# Editing a nanobody against NAD(P)H-dependent oxidoreductase subunit E

Target, NAD(P)H-dependent oxidoreductase subunit E from a Dehalococcoidia bacterium: MERVEMMTTVAVDKADEIVDKYEGKSNALIQILLEIQHEDRWLSKEVLTRVGERLATPLSQIYQIATFYKAFSLAPRGQHMVTACMGR

Starting nanobody, numbered sequentially along the chain: QVQLQESGGGLVQAGGSLRLSCAASGSSLSTYLVGWYRQAPGKQRELVAVIKGERTYYADSVKGRFTISRDNAKNTVYLQMDSLRPEDTAVYYCNALDTSGRGKSYWGQGTQVTVSS

A model of the two together, with the target as the first chain:
Amino acid sequence: MERVEMMTTVAVDKADEIVDKYEGKSNALIQILLEIQHEDRWLSKEVLTRVGERLATPLSQIYQIATFYKAFSLAPRGQHMVTACMGR
Amino acid sequence: QVQLQESGGGLVQAGGSLRLSCAASGSSLSTYLVGWYRQAPGKQRELVAVIKGERTYYADSVKGRFTISRDNAKNTVYLQMDSLRPEDTAVYYCNALDTSGRGKSYWGQGTQVTVSS
């Protein structure tokens, strides 16, 4: 639990640094997501939520954009609870 | 490096149409994520539409009215704007984003669109 919490905090802190690099401007959303994914290898809900807060952009719009560009990964690899429709 | 030149802006009455062009030189746009943004006075520049390969995305405020497209032979991306409204008045900017790694972004100088009622 502490390790997972620490990893989440580190990922959110890195996302904040990247957002700061672009001065929190919503016109850099796609560029911000690309840089975050380059660092973290995927885009977690916690990170996307924080980016949406910083850019004053609804999370629904962020997900629409993130799913538009197929190179974005919205789930960790392996036994994804999510998405792989393990129990959809 | 890519250089972008927007054109096609102007004054049009509400309900009218315009087609904006973003012509590129220096590099092919085919590998870039290309977007149209707009900025009204006193507001942030906002995303309007994006194209990468065959995939497109539109902001909710323009869905059904605007169409983004690409002509690779002319190295040009277009924004067809139909059913224009006064609130579409803005400077429209083209952006090309290199999606390979740390993504460098290139902006044009913008073209003014003014929609009168």
């Amino acid at each position: 639990m502490e390790r997972v919490e620490m990893m989440t905090t580190v990922a959110v802190d890195k996302a904040d640094e990247i957002v700061d690099k672009y001065e929190g401007k919503s016109n850099a959303l796609i560029q911000i997501l690309l840089e975050i994914q380059h660092e973290d290898r995927w885009l977690s809900k916690e990170v996307l939520t924080r980016v949406g807060e910083r850019l004053a952009t609804p999370l629904s719009q962020i997900y629409q954009i993130a799913t538009f560009y197929k190179a974005f990964s919205l789930a960790p690899r392996g036994q994804h609870m999510v998405t792989a429709c393990m129990g959809r | 490096q890519v250089q972008l030149q927007e054109s096609g802006g102007g004054l049009v009455q509400a309900g009218g149409s315009l087609r904006l062009s973003c012509a590129a030189s220096g590099s092919s746009l085919s590998t870039y994520l290309v977007g149209w943004y707009r900025q009204a006075p006193g507001k942030q520049r906002e995303l309007v539409a994006v194209i990468k390969g065959e995939r497109t995305y539109y902001a909710d405020s323009v869905k059904g009215r605007f169409t983004i497209s690409r002509d690779n032979a002319k190295n040009t991306v277009y924004l067809q704007m139909d059913s224009l409204r006064p609130e579409d008045t803005a400077v429209y900017y083209c952006n090309a984003l290199d999606t390979s790694g740390r993504g460098k972004s290139y902006w044009g100088q913008g073209t003014q669109v003014t929609v009168s009622s």

All structures and outcomes here are computed predictions rather than measurements.

## Mutant 1: V50T

The starting nanobody is the template, meaning the best design so far. Its Val50, in CDR2, rests against target Ile30 and Phe68. Relative to the template, V50T makes the predicted interaction weaker, and the mutant cannot be placed reliably on the target. Threonine has nearly the shape of valine but trades a methyl for a hydroxyl, which probably suits these nonpolar neighbors poorly.

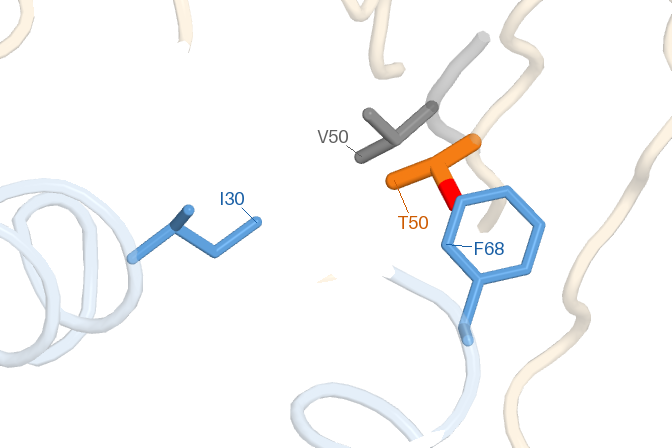
V50T beside target Ile30 and Phe68, with the old side chain in gray, the new one in orange and target residues in blue. The close-ups each come from a single predicted structure, whose polar contacts are dashed; the discussion ignores those that don't recur across predictions.

## Mutant 2: Y57H and G103T

Binder Tyr57, in CDR2, hydrogen-bonds to target Gln61 and lies against Gln64, Ile65 and Phe68. Binder Gly103, in CDR3, makes a backbone hydrogen bond to target Gln31. I'd call Y57H with G103T a predicted loser for binding. The mutant's position on the target is uncertain. Histidine may cover less surface than tyrosine, and branched threonine may constrain the loop, but the two effects cannot be separated.

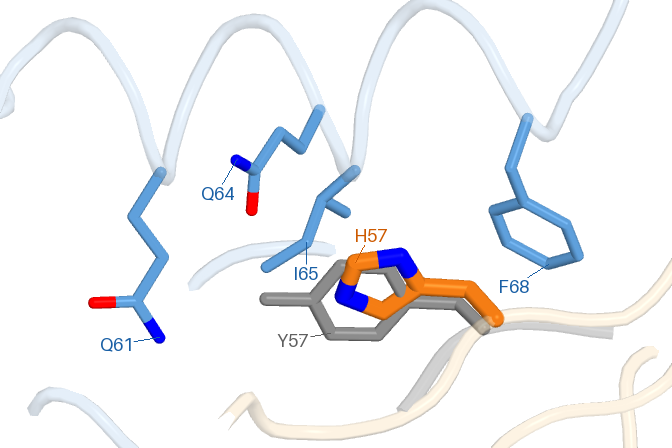
Y57H with target Gln61, Gln64, Ile65 and Phe68.

## Mutant 3: L33W

Leu33, in the binder's CDR1, touches a hydrophobic cluster formed by target Ile30, Phe68 and Tyr69. L33W leaves the binder's modelled hold much looser than the template's, with no dependable binding arrangement. Tryptophan is also hydrophobic, so the likely difficulty is fitting its large, rigid double ring into a space suited to leucine.

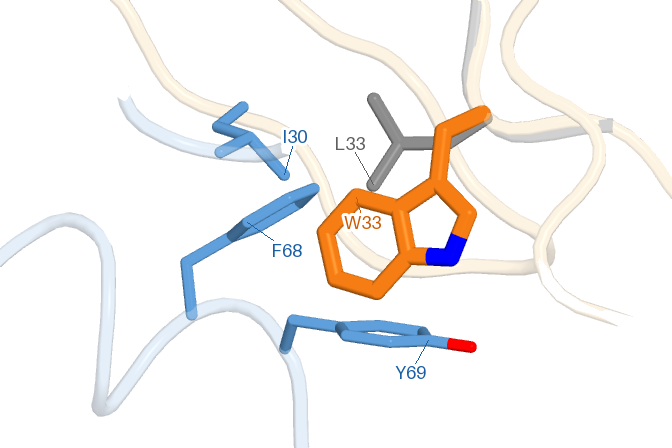
L33W, superimposed on the template's pose, with target Ile30, Phe68 and Tyr69.

## Mutant 4: K52R

The binder's CDR2 residue Lys52 lies against the ring of target Tyr69. Against the template, K52R is predicted to give a poorer binder, and the model is unsure where it sits. Since the positive charge is preserved, shape may be responsible: arginine's broad, flat end could fit less easily than lysine's slender chain.

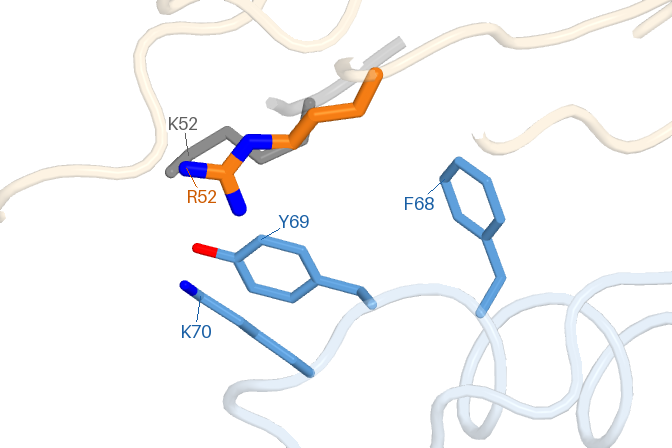
K52R near target Phe68, Tyr69 and Lys70.

## Mutant 5: L97G

Binder Leu97, in CDR3, packs against target Ile30, Gln31 and Leu34. When L97G is introduced, the predicted complex is far weaker and has no well-defined geometry. Removing the side chain probably leaves a gap over the hydrophobic target surface, and glycine may also make the loop more mobile.

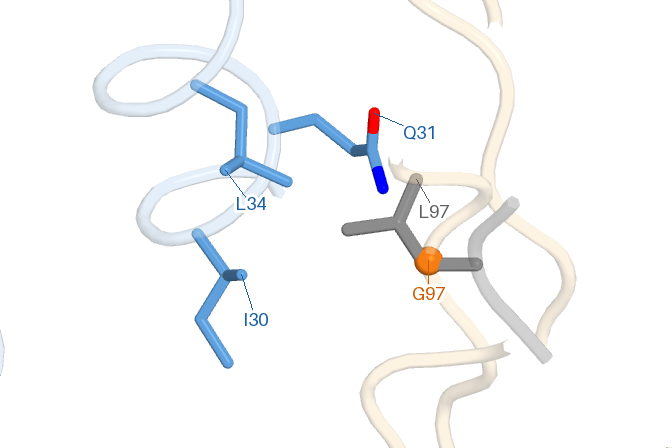
L97G with target Ile30, Gln31 and Leu34.

## Mutant 6: L97E

The same binder leucine, facing target Ile30, Gln31 and Leu34, now becomes glutamate. The computed binding call for L97E is a large loss, and no trustworthy placement emerges. Glutamate restores much of the volume that glycine lacks, but burying its charge against isoleucine and leucine would mean shedding water with little compensation.

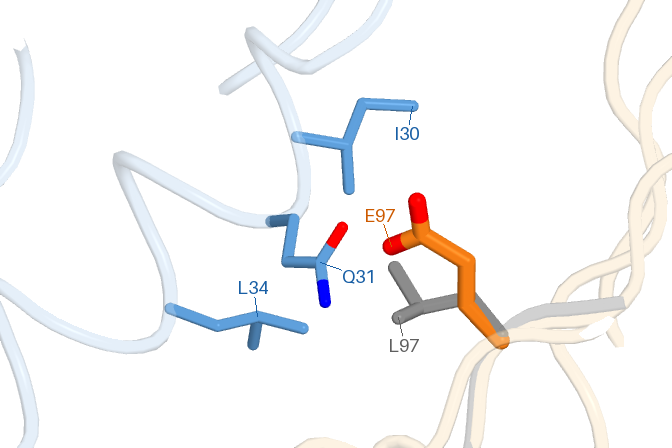
L97E, overlaid on the template's pose, with target Ile30, Gln31 and Leu34.

## Mutant 7: L33V

L33V shortens the binder side chain that meets target Ile30, Phe68 and Tyr69. Relative to the template, it makes the predicted interaction much weaker, leaving the binding mode unresolved. Valine may be too short to reach across the cluster. Together with L33W, this suggests that the position needs a particular size and shape as well as hydrophobicity.

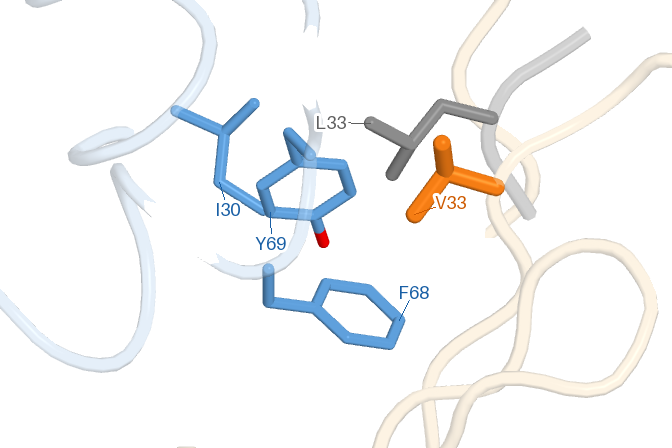
L33V facing target Ile30, Phe68 and Tyr69.

## Mutant 8: K104P and S105P

Binder Lys104 and Ser105, in CDR3, each only graze target Gln31. I'd call K104P with S105P a predicted winner for binding, and this mutant becomes the template.

Pro105 settles against target Tyr22 and Gln31, while Pro104 makes no consistent contact. Binder Ser100 gains a backbone hydrogen bond to target His38, and binder Arg55 no longer has its charge close to target Lys70. Binder Tyr57 loses its hydrogen bond to target Gln61, and binder Thr99 its packing against target Leu34. Prolines restrict the backbone and may hold the loop in a useful shape, although neither edit can be credited alone.

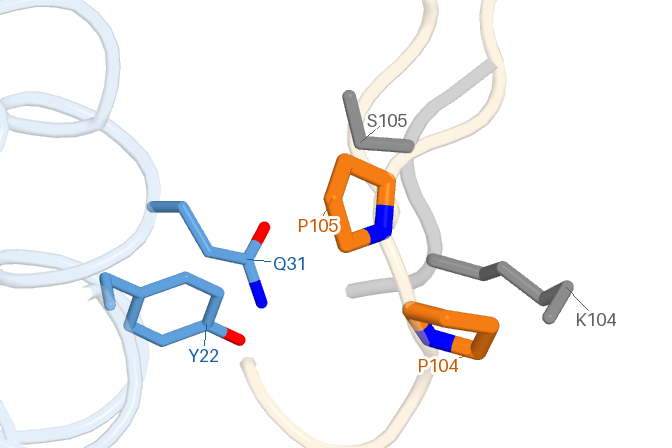
K104P and S105P with target Tyr22 and Gln31.

## Mutant 9: R55E

In the new template, the binder's CDR2 residue Arg55 hydrogen-bonds to the backbone of target Thr67 and Phe68 and leans on Phe68. R55E leaves the predicted hold far looser, and the mutant lacks a convincing pose. Glutamate cannot donate hydrogen bonds to backbone carbonyls as arginine can, which may be costly in this particular template.

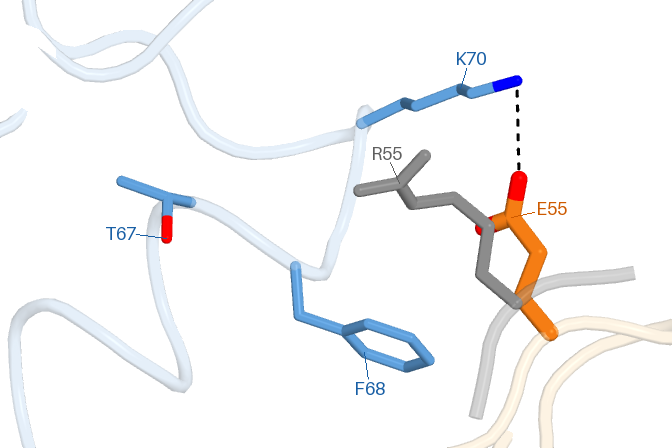
R55E near target Thr67, Phe68 and Lys70.

## Mutant 10: G103L

Binder Gly103 has no side chain and engages target Gln31 through a backbone hydrogen bond. Against the template, G103L is predicted to give a better binder, so it is carried forward with the two prolines.

Leu103 keeps the backbone bond and adds no target contact, while binder Thr99 loses its hydrogen bond to target Tyr69. These contacts do not explain the gain, though an effect on loop shape is possible.

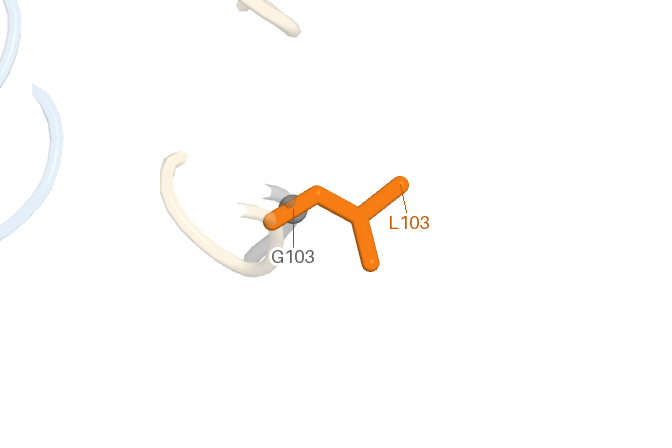
G103L, with no target residue near enough to be drawn.

## Mutant 11: R55T

With Leu103 present, binder Arg55 lies against target Phe68 and Lys70, bringing two positive charges together. When R55T is introduced, the predicted complex is about as tight as before, and the template keeps arginine. Thr55 touches only Phe68. Relief from charge repulsion may roughly offset the lost packing against Lys70.

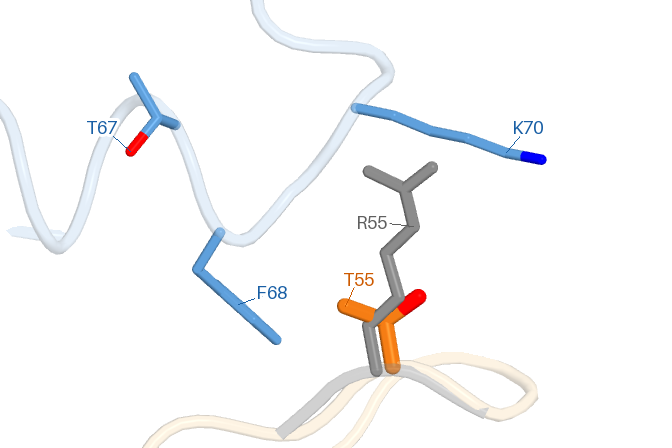
R55T with target Thr67, Phe68 and Lys70.

## Mutant 12: R102Y

Arg102, in the binder's CDR3, rests against target His38. The computed binding call for R102Y is a loss. Tyr102 still packs against His38, so the contacts offer no clear explanation. Arginine's flexibility or charge may suit this spot better than a rigid aromatic ring does.

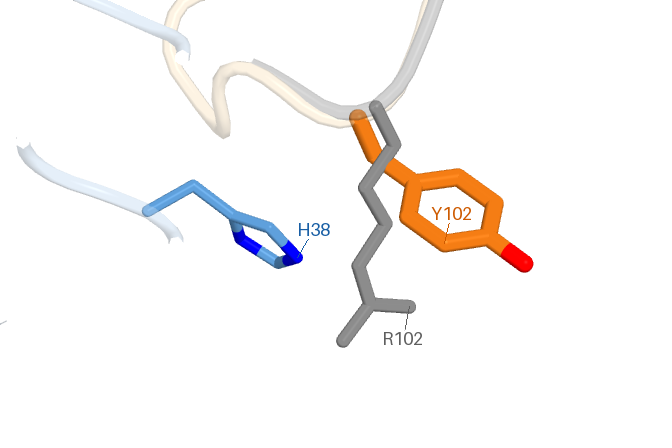
R102Y beside target His38.

## Mutant 13: L97T

In the current template, binder Leu97 packs against target Ile30 and Leu34. Relative to that design, L97T makes the predicted interaction far weaker. Thr97 loses Ile30 and merely brushes Gln31 and Leu34. Shorter and more polar than leucine, it probably leaves this hydrophobic patch poorly covered.

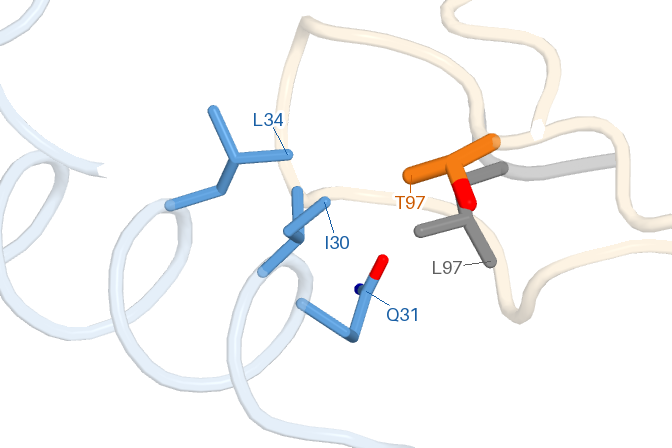
L97T with target Ile30, Gln31 and Leu34.

## Mutant 14: S100R

Binder Ser100, in CDR3, hydrogen-bonds through its backbone to target His38. I'd call S100R a loser by a wide margin for predicted binding. The model finds no credible placement for it. Arginine could in principle make the same backbone bond, so its bulk or charge may instead disturb the loop that positions that bond.

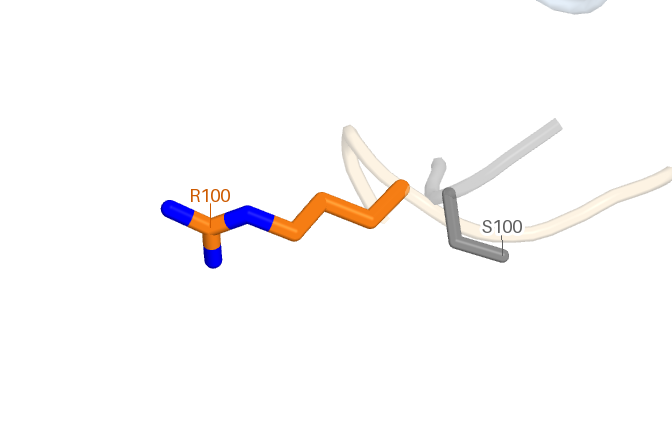
S100R, with no target residue close enough to appear.

## Mutant 15: I51L and L97F

Binder Ile51, in CDR2, makes only glancing contact with target Phe68, while binder Leu97 covers target Ile30 and Leu34. Together, I51L and L97F leave the modelled hold much looser than the template's.

Leu51 remains marginal, and Phe97 packs against Ile30, Gln31 and Leu34, so touching more residues does not ensure a better fit. The ring may be awkward here, consistent with the other losses on replacing Leu97, but I51L could also alter the support beneath CDR2.

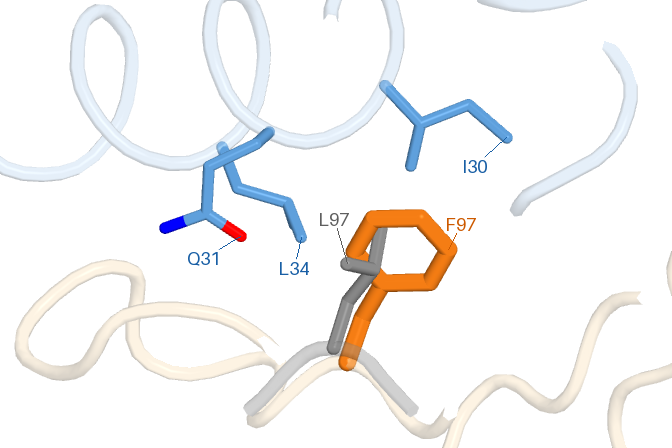
L97F with target Ile30, Gln31 and Leu34.

## Mutant 16: K52R and G101Y

Binder Lys52 lies against target Tyr69, and binder Gly101, in CDR3, skims target Leu34, Glu35 and His38. Against the template, K52R with G101Y is predicted to give a far poorer binder, whose orientation is uncertain. K52R is unfavorable by itself in the starting design, and tyrosine may add crowding at position 101. Because the templates differ, the larger loss cannot simply be assigned to G101Y.

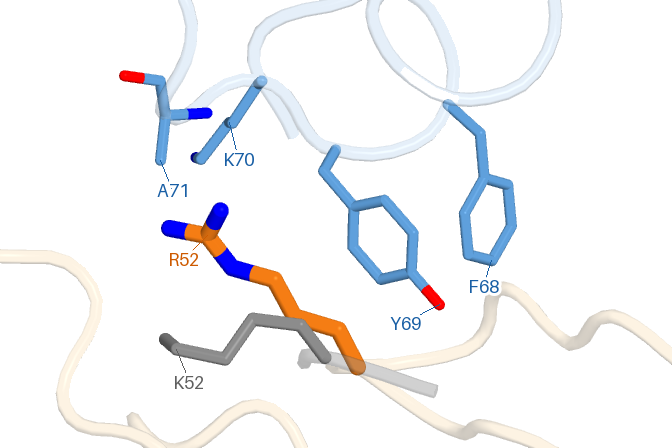
K52R near target Phe68, Tyr69, Lys70 and Ala71.

## Mutant 17: R55E

R55E is now made in the template containing Leu103, where binder Arg55 touches target Phe68 and sits close to the like charge of Lys70. When it is introduced, the predicted complex is tighter, and this mutant becomes the template.

Glu55 packs against target Phe68, Tyr69 and Lys70 and hydrogen-bonds to the Lys70 backbone. The new bond and the removal of repulsion plausibly help. Yet the same edit gives a large predicted loss in mutant 9, whose template differs only at position 103. There, arginine makes backbone hydrogen bonds that it lacks here, so it may have been costlier to replace. Charge alone cannot account for both results.

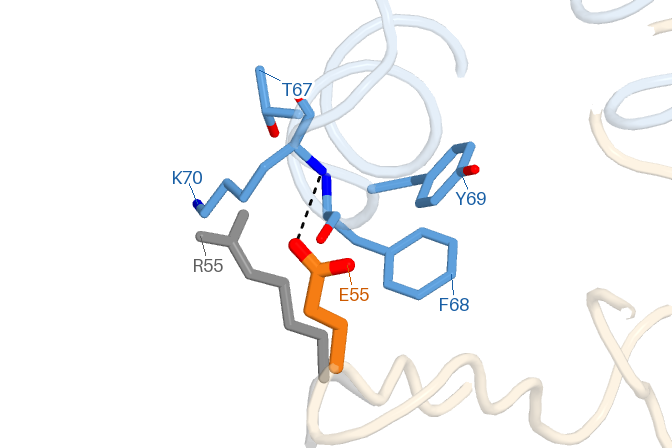
R55E with target Thr67, Phe68, Tyr69 and Lys70.

## Mutant 18: E55R and P105S

Binder Glu55 contacts target Phe68, Tyr69 and Lys70 and bonds to the Lys70 backbone, while binder Pro105 rests on target Tyr22 and Gln31. The computed binding call for reverting both, with E55R and P105S, is a large loss.

Arg55 gives up the bond and the Tyr69 contact and again brings positive charge near Lys70. Ser105 loses Tyr22 and scarcely reaches Gln31. Binder Leu33 shifts from target Leu34 to Ile30, and binder Tyr57 stops packing against target Gln64. E55R undoes the preceding gain, and losing the proline probably adds to the cost.

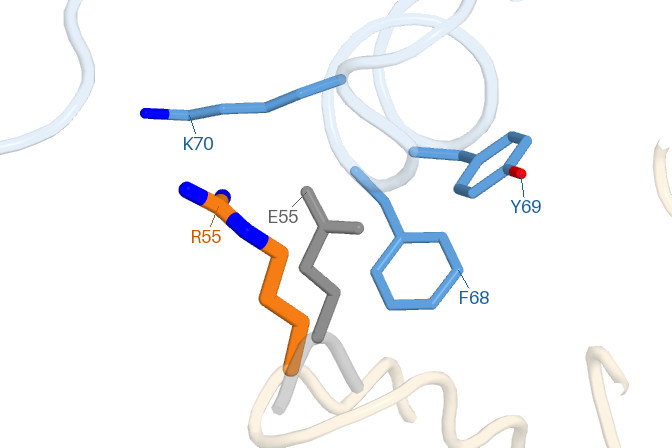
E55R near target Phe68, Tyr69 and Lys70.

## Mutant 19: Y57F and G101P

Binder Tyr57 now hydrogen-bonds to target Gln64 and packs against Gln64, Ile65 and Phe68. Binder Gly101 lightly touches target Leu34, Glu35 and His38. Relative to the template, Y57F with G101P makes the predicted interaction far weaker, and the pose is unreliable. Phenylalanine lacks tyrosine's hydrogen-bonding hydroxyl, and proline forbids many backbone shapes open to glycine. Either or both could be responsible.

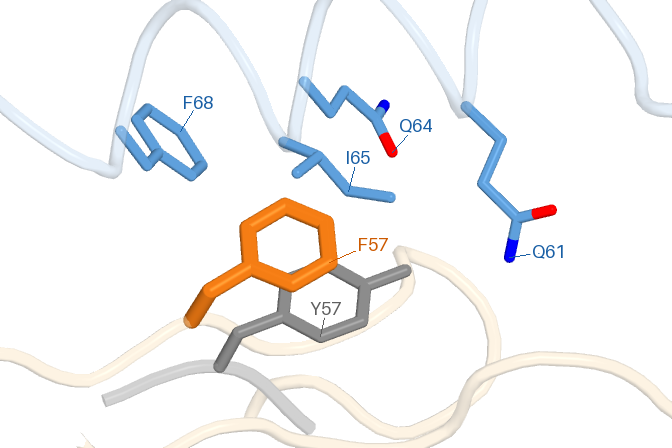
Y57F with target Gln61, Gln64, Ile65 and Phe68.

## The resulting design

The best design overall is mutant 17, carrying R55E, G103L, K104P and S105P. It is predicted to bind far better than the starting nanobody, and its interface is modelled with confidence.

Final sequence: QVQLQESGGGLVQAGGSLRLSCAASGSSLSTYLVGWYRQAPGKQRELVAVIKGEETYYADSVKGRFTISRDNAKNTVYLQMDSLRPEDTAVYYCNALDTSGRLPPYWGQGTQVTVSS

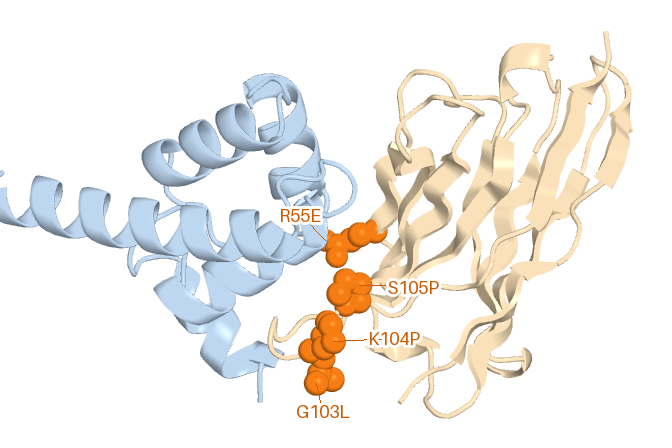
The whole final complex, with the target in pale blue, the binder in pale orange and side chains that differ from the start as orange spheres.

## What this target wants from a binder

The predictions favor closely fitted aliphatic side chains over the target's hydrophobic surface of Ile30, Leu34, Phe68 and Tyr69. Binder Leu33, Val50 and Leu97 supply them, and every mutant that alters one fares worse. Avoid shrinking these residues, making them polar or assuming that a larger aromatic will fit.

In CDR2, the predictions favor lysine over arginine at position 52, against target Tyr69. They also support keeping Tyr57, which combines packing with a hydrogen bond to target Gln64, although it is only ever replaced alongside another edit. Glutamate at position 55 suits the region around target Lys70, but only in the design containing Leu103.

In CDR3, the favored arrangement has Ser100 and Arg102 at target His38, the Leu103 backbone bonded to target Gln31, and the Pro104–Pro105 pair, with Pro105 against target Tyr22 and Gln31. Avoid arginine at position 100 and tyrosine at 102. Gly101 is prudent to keep, though the evidence comes only from double mutants. Binder Thr99 touches target Tyr69, and framework Tyr37 and Arg45 touch target Asn27, but their side-chain preferences remain untested.